Engineer: The target is a DUF1330 domain-containing protein from Pseudomonadota.

Target sequence: MADLPNTNNEEIEKFKIIAQSDNDRPVLMLNLNRYRPEAEYPKGKLYKEYMTVLDQLLSEVGGEIKWRTKVHGTLVGSQNIHEAIGIWYPSHRAFLNLMSAPSSERNMLLRKEAVAHADLHRCEAD

Starting minibinder: SSEELKELLEEFLEKSGIGNEEIIKFADSALSNDEGNYQDFTILLFILEQYFPYGGDDDDDDDDDEDDDELFDIFLEMFRLFKKILEEEEQ

Analyst: Every structure and outcome here is a computed prediction, with no binding measurements behind it.

Engineer: Binder I23 rests against target L4, and binder L76 against target E105. What verdict would you give I23L+L76I?

Analyst: Neutral; predicted binding is about flat, so the starting design stays. L23 still meets target L4, while I76 touches target L109 instead. Both substitutions keep size and hydrophobicity, which probably explains the tie.

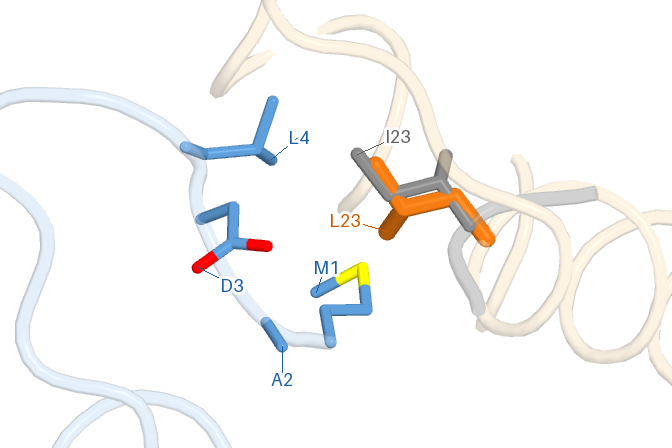
I23L beside target M1, A2, D3 and L4, with the old side chain gray, the new one orange and target residues blue. The close-ups each come from a single predicted structure, whose polar contacts are dashed; the description keeps to bonds found in a majority of the models.

Engineer: Binder L45, in helix 3, only grazes target M99. Is the effect of L45F on affinity positive, negative or null?

Analyst: Strongly negative in the prediction, so we drop it. No reliable bound arrangement emerges, leaving no new contacts to interpret. There may be too little room for a ring.

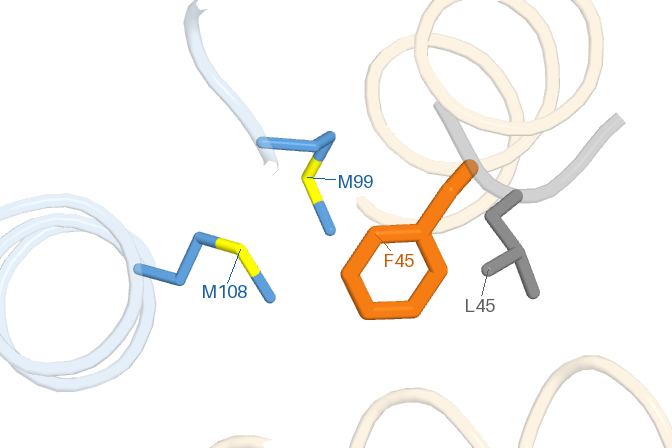
L45F with target M99 and M108.

Engineer: In helix 4, binder D68 has no lasting target contact, while K83 touches target S100 and hydrogen-bonds to S104. Would D68F+K83R bind more weakly or more strongly?

Analyst: More strongly, by prediction, making it the best design so far. R83 keeps target S100 and hydrogen-bonds to the backbone of A101, while F68 finds no steady partner. Arginine's reach may suit that loop, but either substitution could be responsible.

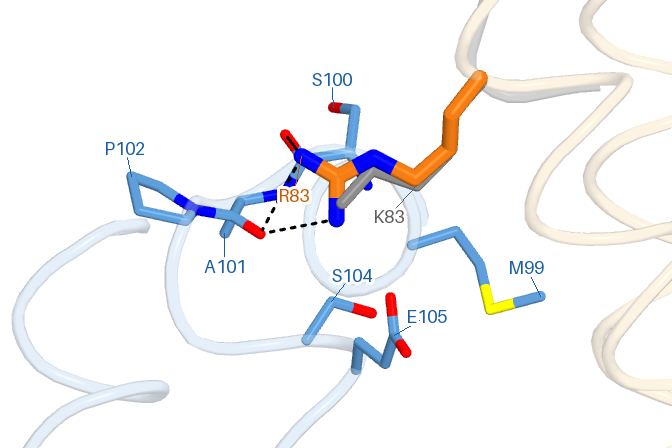
K83R with target S100, A101 and S104.

Engineer: Binder T42 lies against target M99, and R83 has those loop contacts. Should T42E+R83F be considered a downgrade?

Analyst: Yes, a predicted downgrade, and we discard it. Both new residues touch target M99, and F83 retains S100, but its ring cannot hydrogen-bond to A101. That loss could hurt, as could a charge beside methionine.

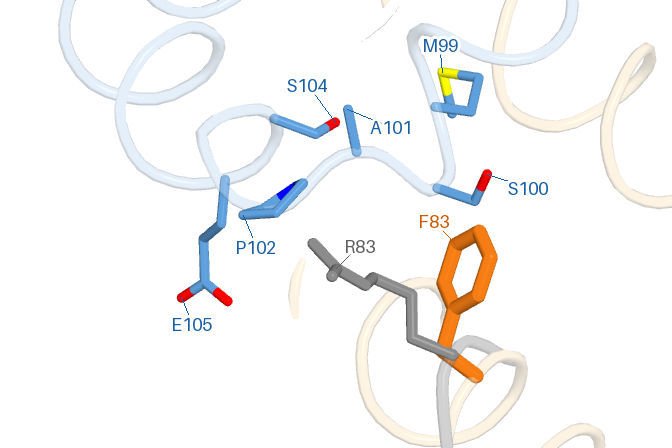
R83F with target M99, S100 and A101.

Engineer: Binder Q39 hydrogen-bonds to target Q20 and touches L96, while binder P53 meets target H117. Your verdict on Q39V+P53I?

Analyst: Favourable; predicted binding goes up, and this becomes the best design so far. V39 nestles against target K16 and Q20, and I53 reaches R111 as well as H117. Both may gain by covering the carbon-rich stems of polar side chains, though their contributions cannot be separated.

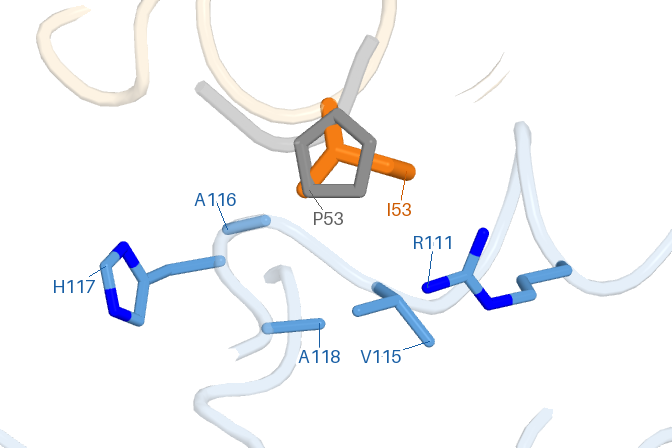
P53I with target R111 and H117.

Engineer: Binder E90, near the end of helix 4, makes no steady target contact. What effect does E90N have on affinity?

Analyst: Null, as modelled, so we keep E90. N90 also stays clear of the target, presumably too distant for the lost charge to matter.

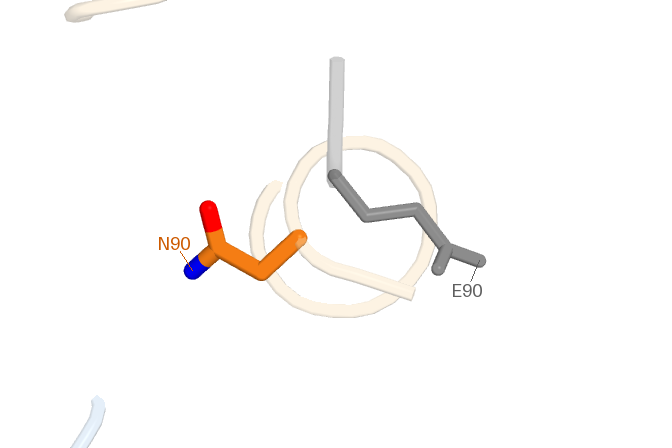
E90N, with no target residue close enough to draw.

Engineer: Binder R80 lies along target E105 and forms a salt bridge with it. Would R80F bind more weakly or more strongly?

Analyst: More weakly, the prediction says, so R80 stays. F80 still touches target E105 but loses the salt bridge. A greasy ring is probably a poor neighbour for that carboxylate.

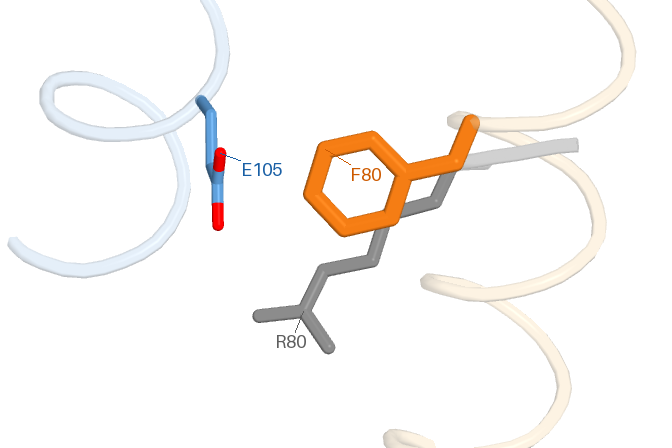
R80F with target E105.

Engineer: Binder Q50 hydrogen-bonds to target R111, and binder F82 leans on target M99. Is Q50V+F82R a downgrade?

Analyst: Yes, it is predicted to be, and we leave it behind. V50 only brushes target N6 and T7, and R82 has no steady contact. Losing the hydrogen bond, the hydrophobic cover on M99, or both could explain it.

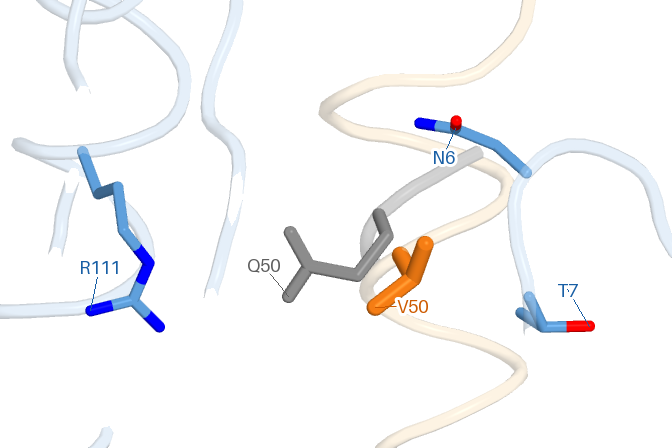
Q50V with target N6, T7 and R111.

Engineer: Binder Y54 touches target N6 and H117, hydrogen-bonding to N6 and the A118 backbone. Binder D58, in a loop, has no steady partner. How would you judge Y54M+D58E?

Analyst: Neutral; computed binding is about flat, and neither is kept. M54 preserves contact with target N6 and H117 without the hydrogen bonds, and E58 remains unengaged. Covering this surface may matter more than tyrosine's hydroxyl.

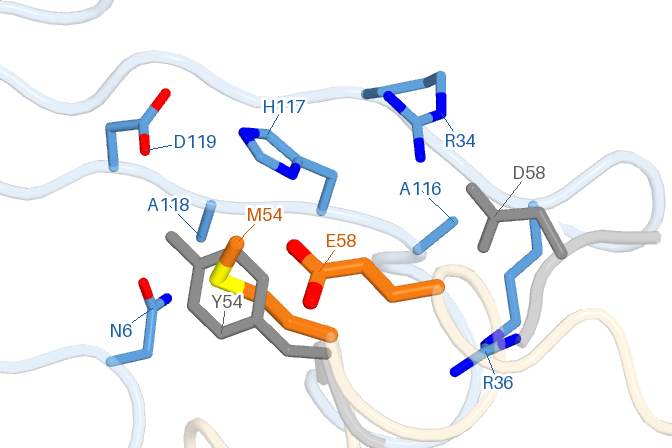
Y54M+D58E with target N6, R34, H117 and A118.

Engineer: Binder R80 still pairs with target E105. Is the effect of R80M positive, negative or null?

Analyst: Negative in the prediction, so it is set aside. M80 touches target E105 without balancing its charge. Since phenylalanine also fares worse, the trouble seems to be hydrophobic bulk replacing a charge partner, rather than ring shape.

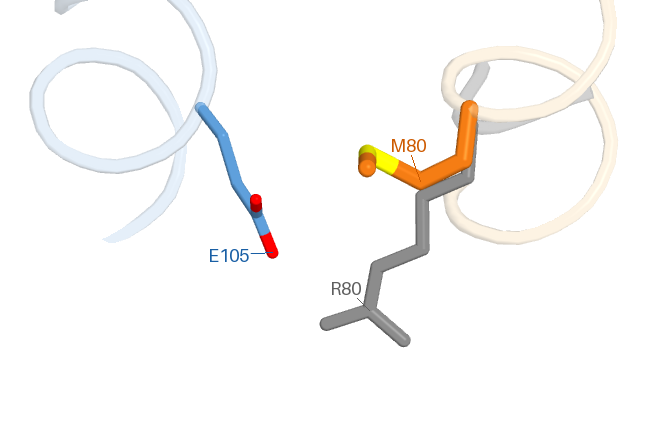
R80M with target E105.

Engineer: Binder L44 just brushes target L4, and binder L76 now sits against target L109. Does L44M+L76I weaken or strengthen binding?

Analyst: It is expected to weaken it, so both leucines stay. M44 has no lasting target contact, and I76 only skims target M108 and L109. Looser packing may be the cause, but L76I appears in the earlier tie too, so it cannot be singled out.

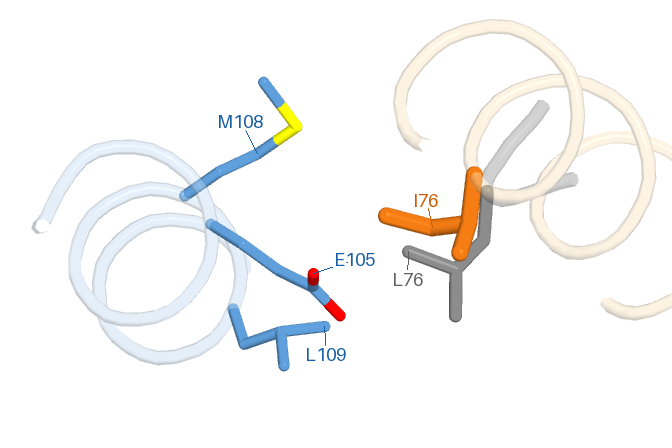
L76I with target E105, M108 and L109.

Engineer: Binder L45 now contacts target M99, and binder F75 covers target M108. Would you call L45Y+F75E a downgrade?

Analyst: Yes, a large predicted downgrade, and we reject it. Y45 still touches target M99, while E75 abandons M108 for a salt bridge with K112. Uncovering methionine may be costly, although the L45F result suggests a ring at binder position 45 could do the damage alone.

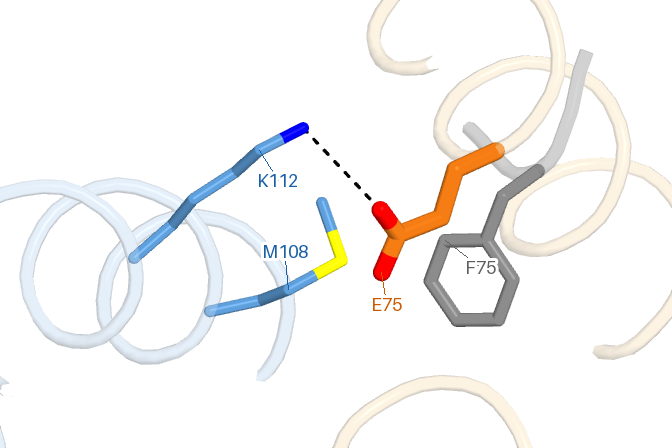
F75E with target M108 and K112.

Engineer: Binder F79 spreads across target M99, S104, E105 and M108. What is your verdict on F79R?

Analyst: Favourable; predicted binding rises, giving a new best design so far. R79 keeps both target methionines and hydrogen-bonds to S104. Arginine's carbon stem and polar tip plausibly suit this mixed surface. The binder also shifts, bringing its I53 to target K112 and its Y54 to target V115, so the gain may not be wholly local.

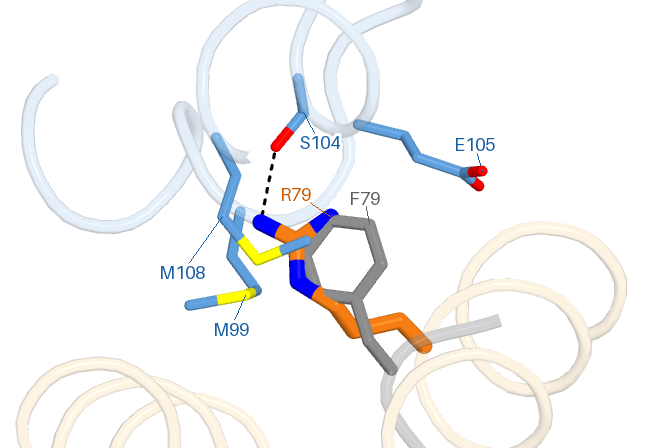
F79R with target M99, S104, E105 and M108.

Engineer: Binder V39 touches target Q20, and binder L76 now meets target E105. Which way does V39Q+L76Y move affinity?

Analyst: The predicted effect is strongly negative, so neither is carried forward. Q39 regains its hydrogen bond to target Q20 and its contact with L96, while Y76 spans target E105, M108 and L109. Those added contacts do not explain the fall. The binder shifts again, perhaps to accommodate tyrosine, but the reversal at position 39 may also contribute.

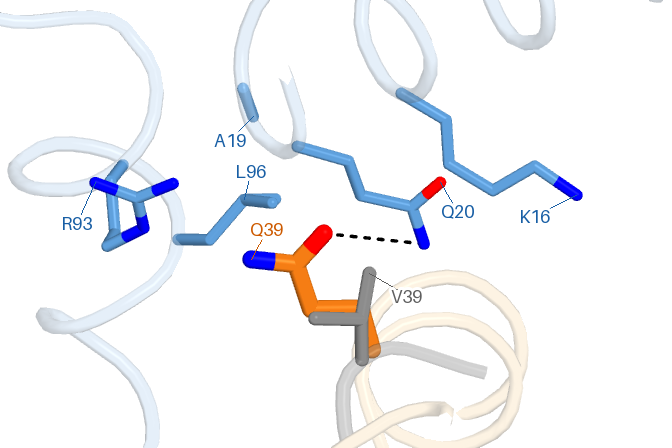
V39Q with target K16, Q20 and L96.

Engineer: Binder G19 and D57 sit in loops without steady target contacts, and E22, in helix 2, touches target N9. Would G19K+E22L+D57Q be weaker or stronger?

Analyst: Stronger, by prediction, and it becomes the best design so far. L22 still touches target N9, while K19 and Q57 have no steady partners. Elsewhere, binder F26 gains target K16 and binder F46 gains target M99. The direct contacts explain little; making the very acidic binder less negative might help, but no substitution is isolated.

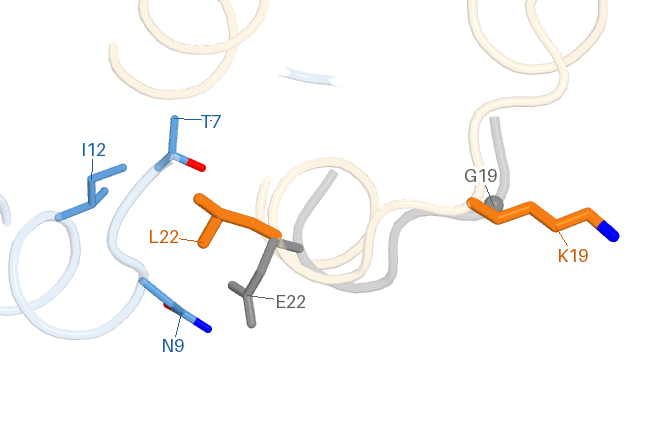
E22L and G19K with target T7, N9 and I12.

Engineer: Binder L22 rests on target N9, and binder R80 keeps its salt bridge to target E105. Is L22I+R80S a downgrade?

Analyst: No, essentially a lateral move in the prediction, and it is not adopted. I22 touches target N9 and I12, while S80 has no steady contact. The salt bridge may be dispensable here, with a small polar residue tolerated better than a greasy one, or I22 may offset its loss.

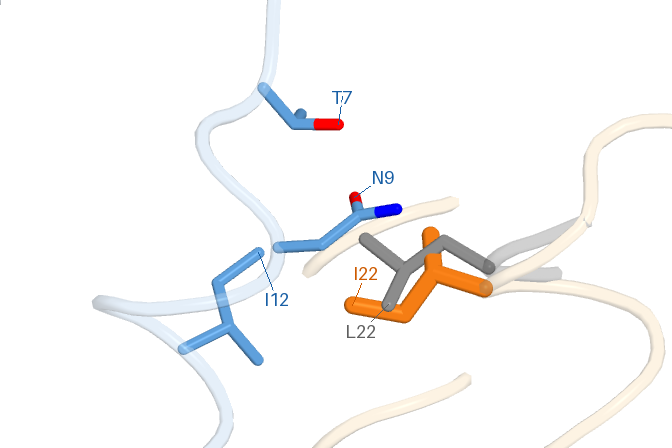
L22I with target T7, N9 and I12.

Engineer: Which design is best overall?

Analyst: The one carrying G19K+E22L+Q39V+P53I+D57Q+D68F+F79R+K83R. It is predicted to bind far better than the start, with a confidently modelled interface.

Final sequence: SSEELKELLEEFLEKSGIKNELIIKFADSALSNDEGNYVDFTILLFILEQYFIYGGQDDDDDDDDEDFDELFDIFLEMRRLFRKILEEEEQ

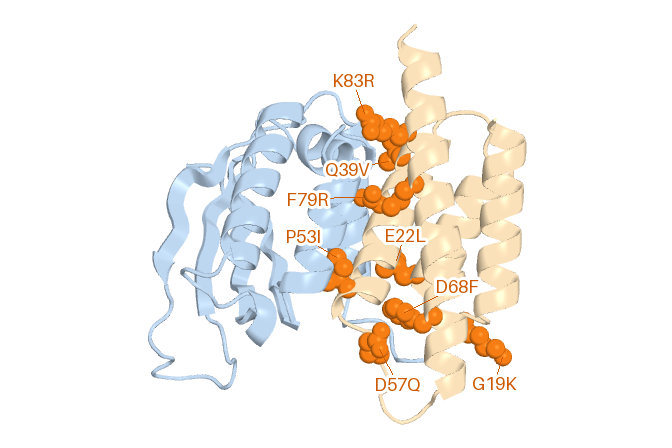
The final complex, with the target pale blue, the binder pale orange and side chains that differ from the start as orange spheres.

Engineer: What does this target want from a binder?

Analyst: The predictions favour a hydrophobic centre with polar partners around it. Binder F46 covers target F95, M99 and L120, binder I47 covers target L4 and I12, and binder F72 and F75 cover target M108. Binder D40 and E49 pair with target K16 and R111. These contacts persist, though most are never varied.

The favoured designs have branched hydrophobic residues at binder positions 39 and 53, against target Q20 and R111, and a large side chain at 54 along the target strand around H117. Arginine suits binder position 79, bridging polar and greasy parts of target S104 and M108, and apparently 83, beside the loop after target S100.

The predictions argue against aromatic rings at binder position 45 and hydrophobic bulk at 80. With less certainty, because the substitutions come in pairs, they discourage charges at binder positions 42, 75 and 82, which face target methionines, rings at 76 and 83, and losing the hydrogen-bonding side chain at 50.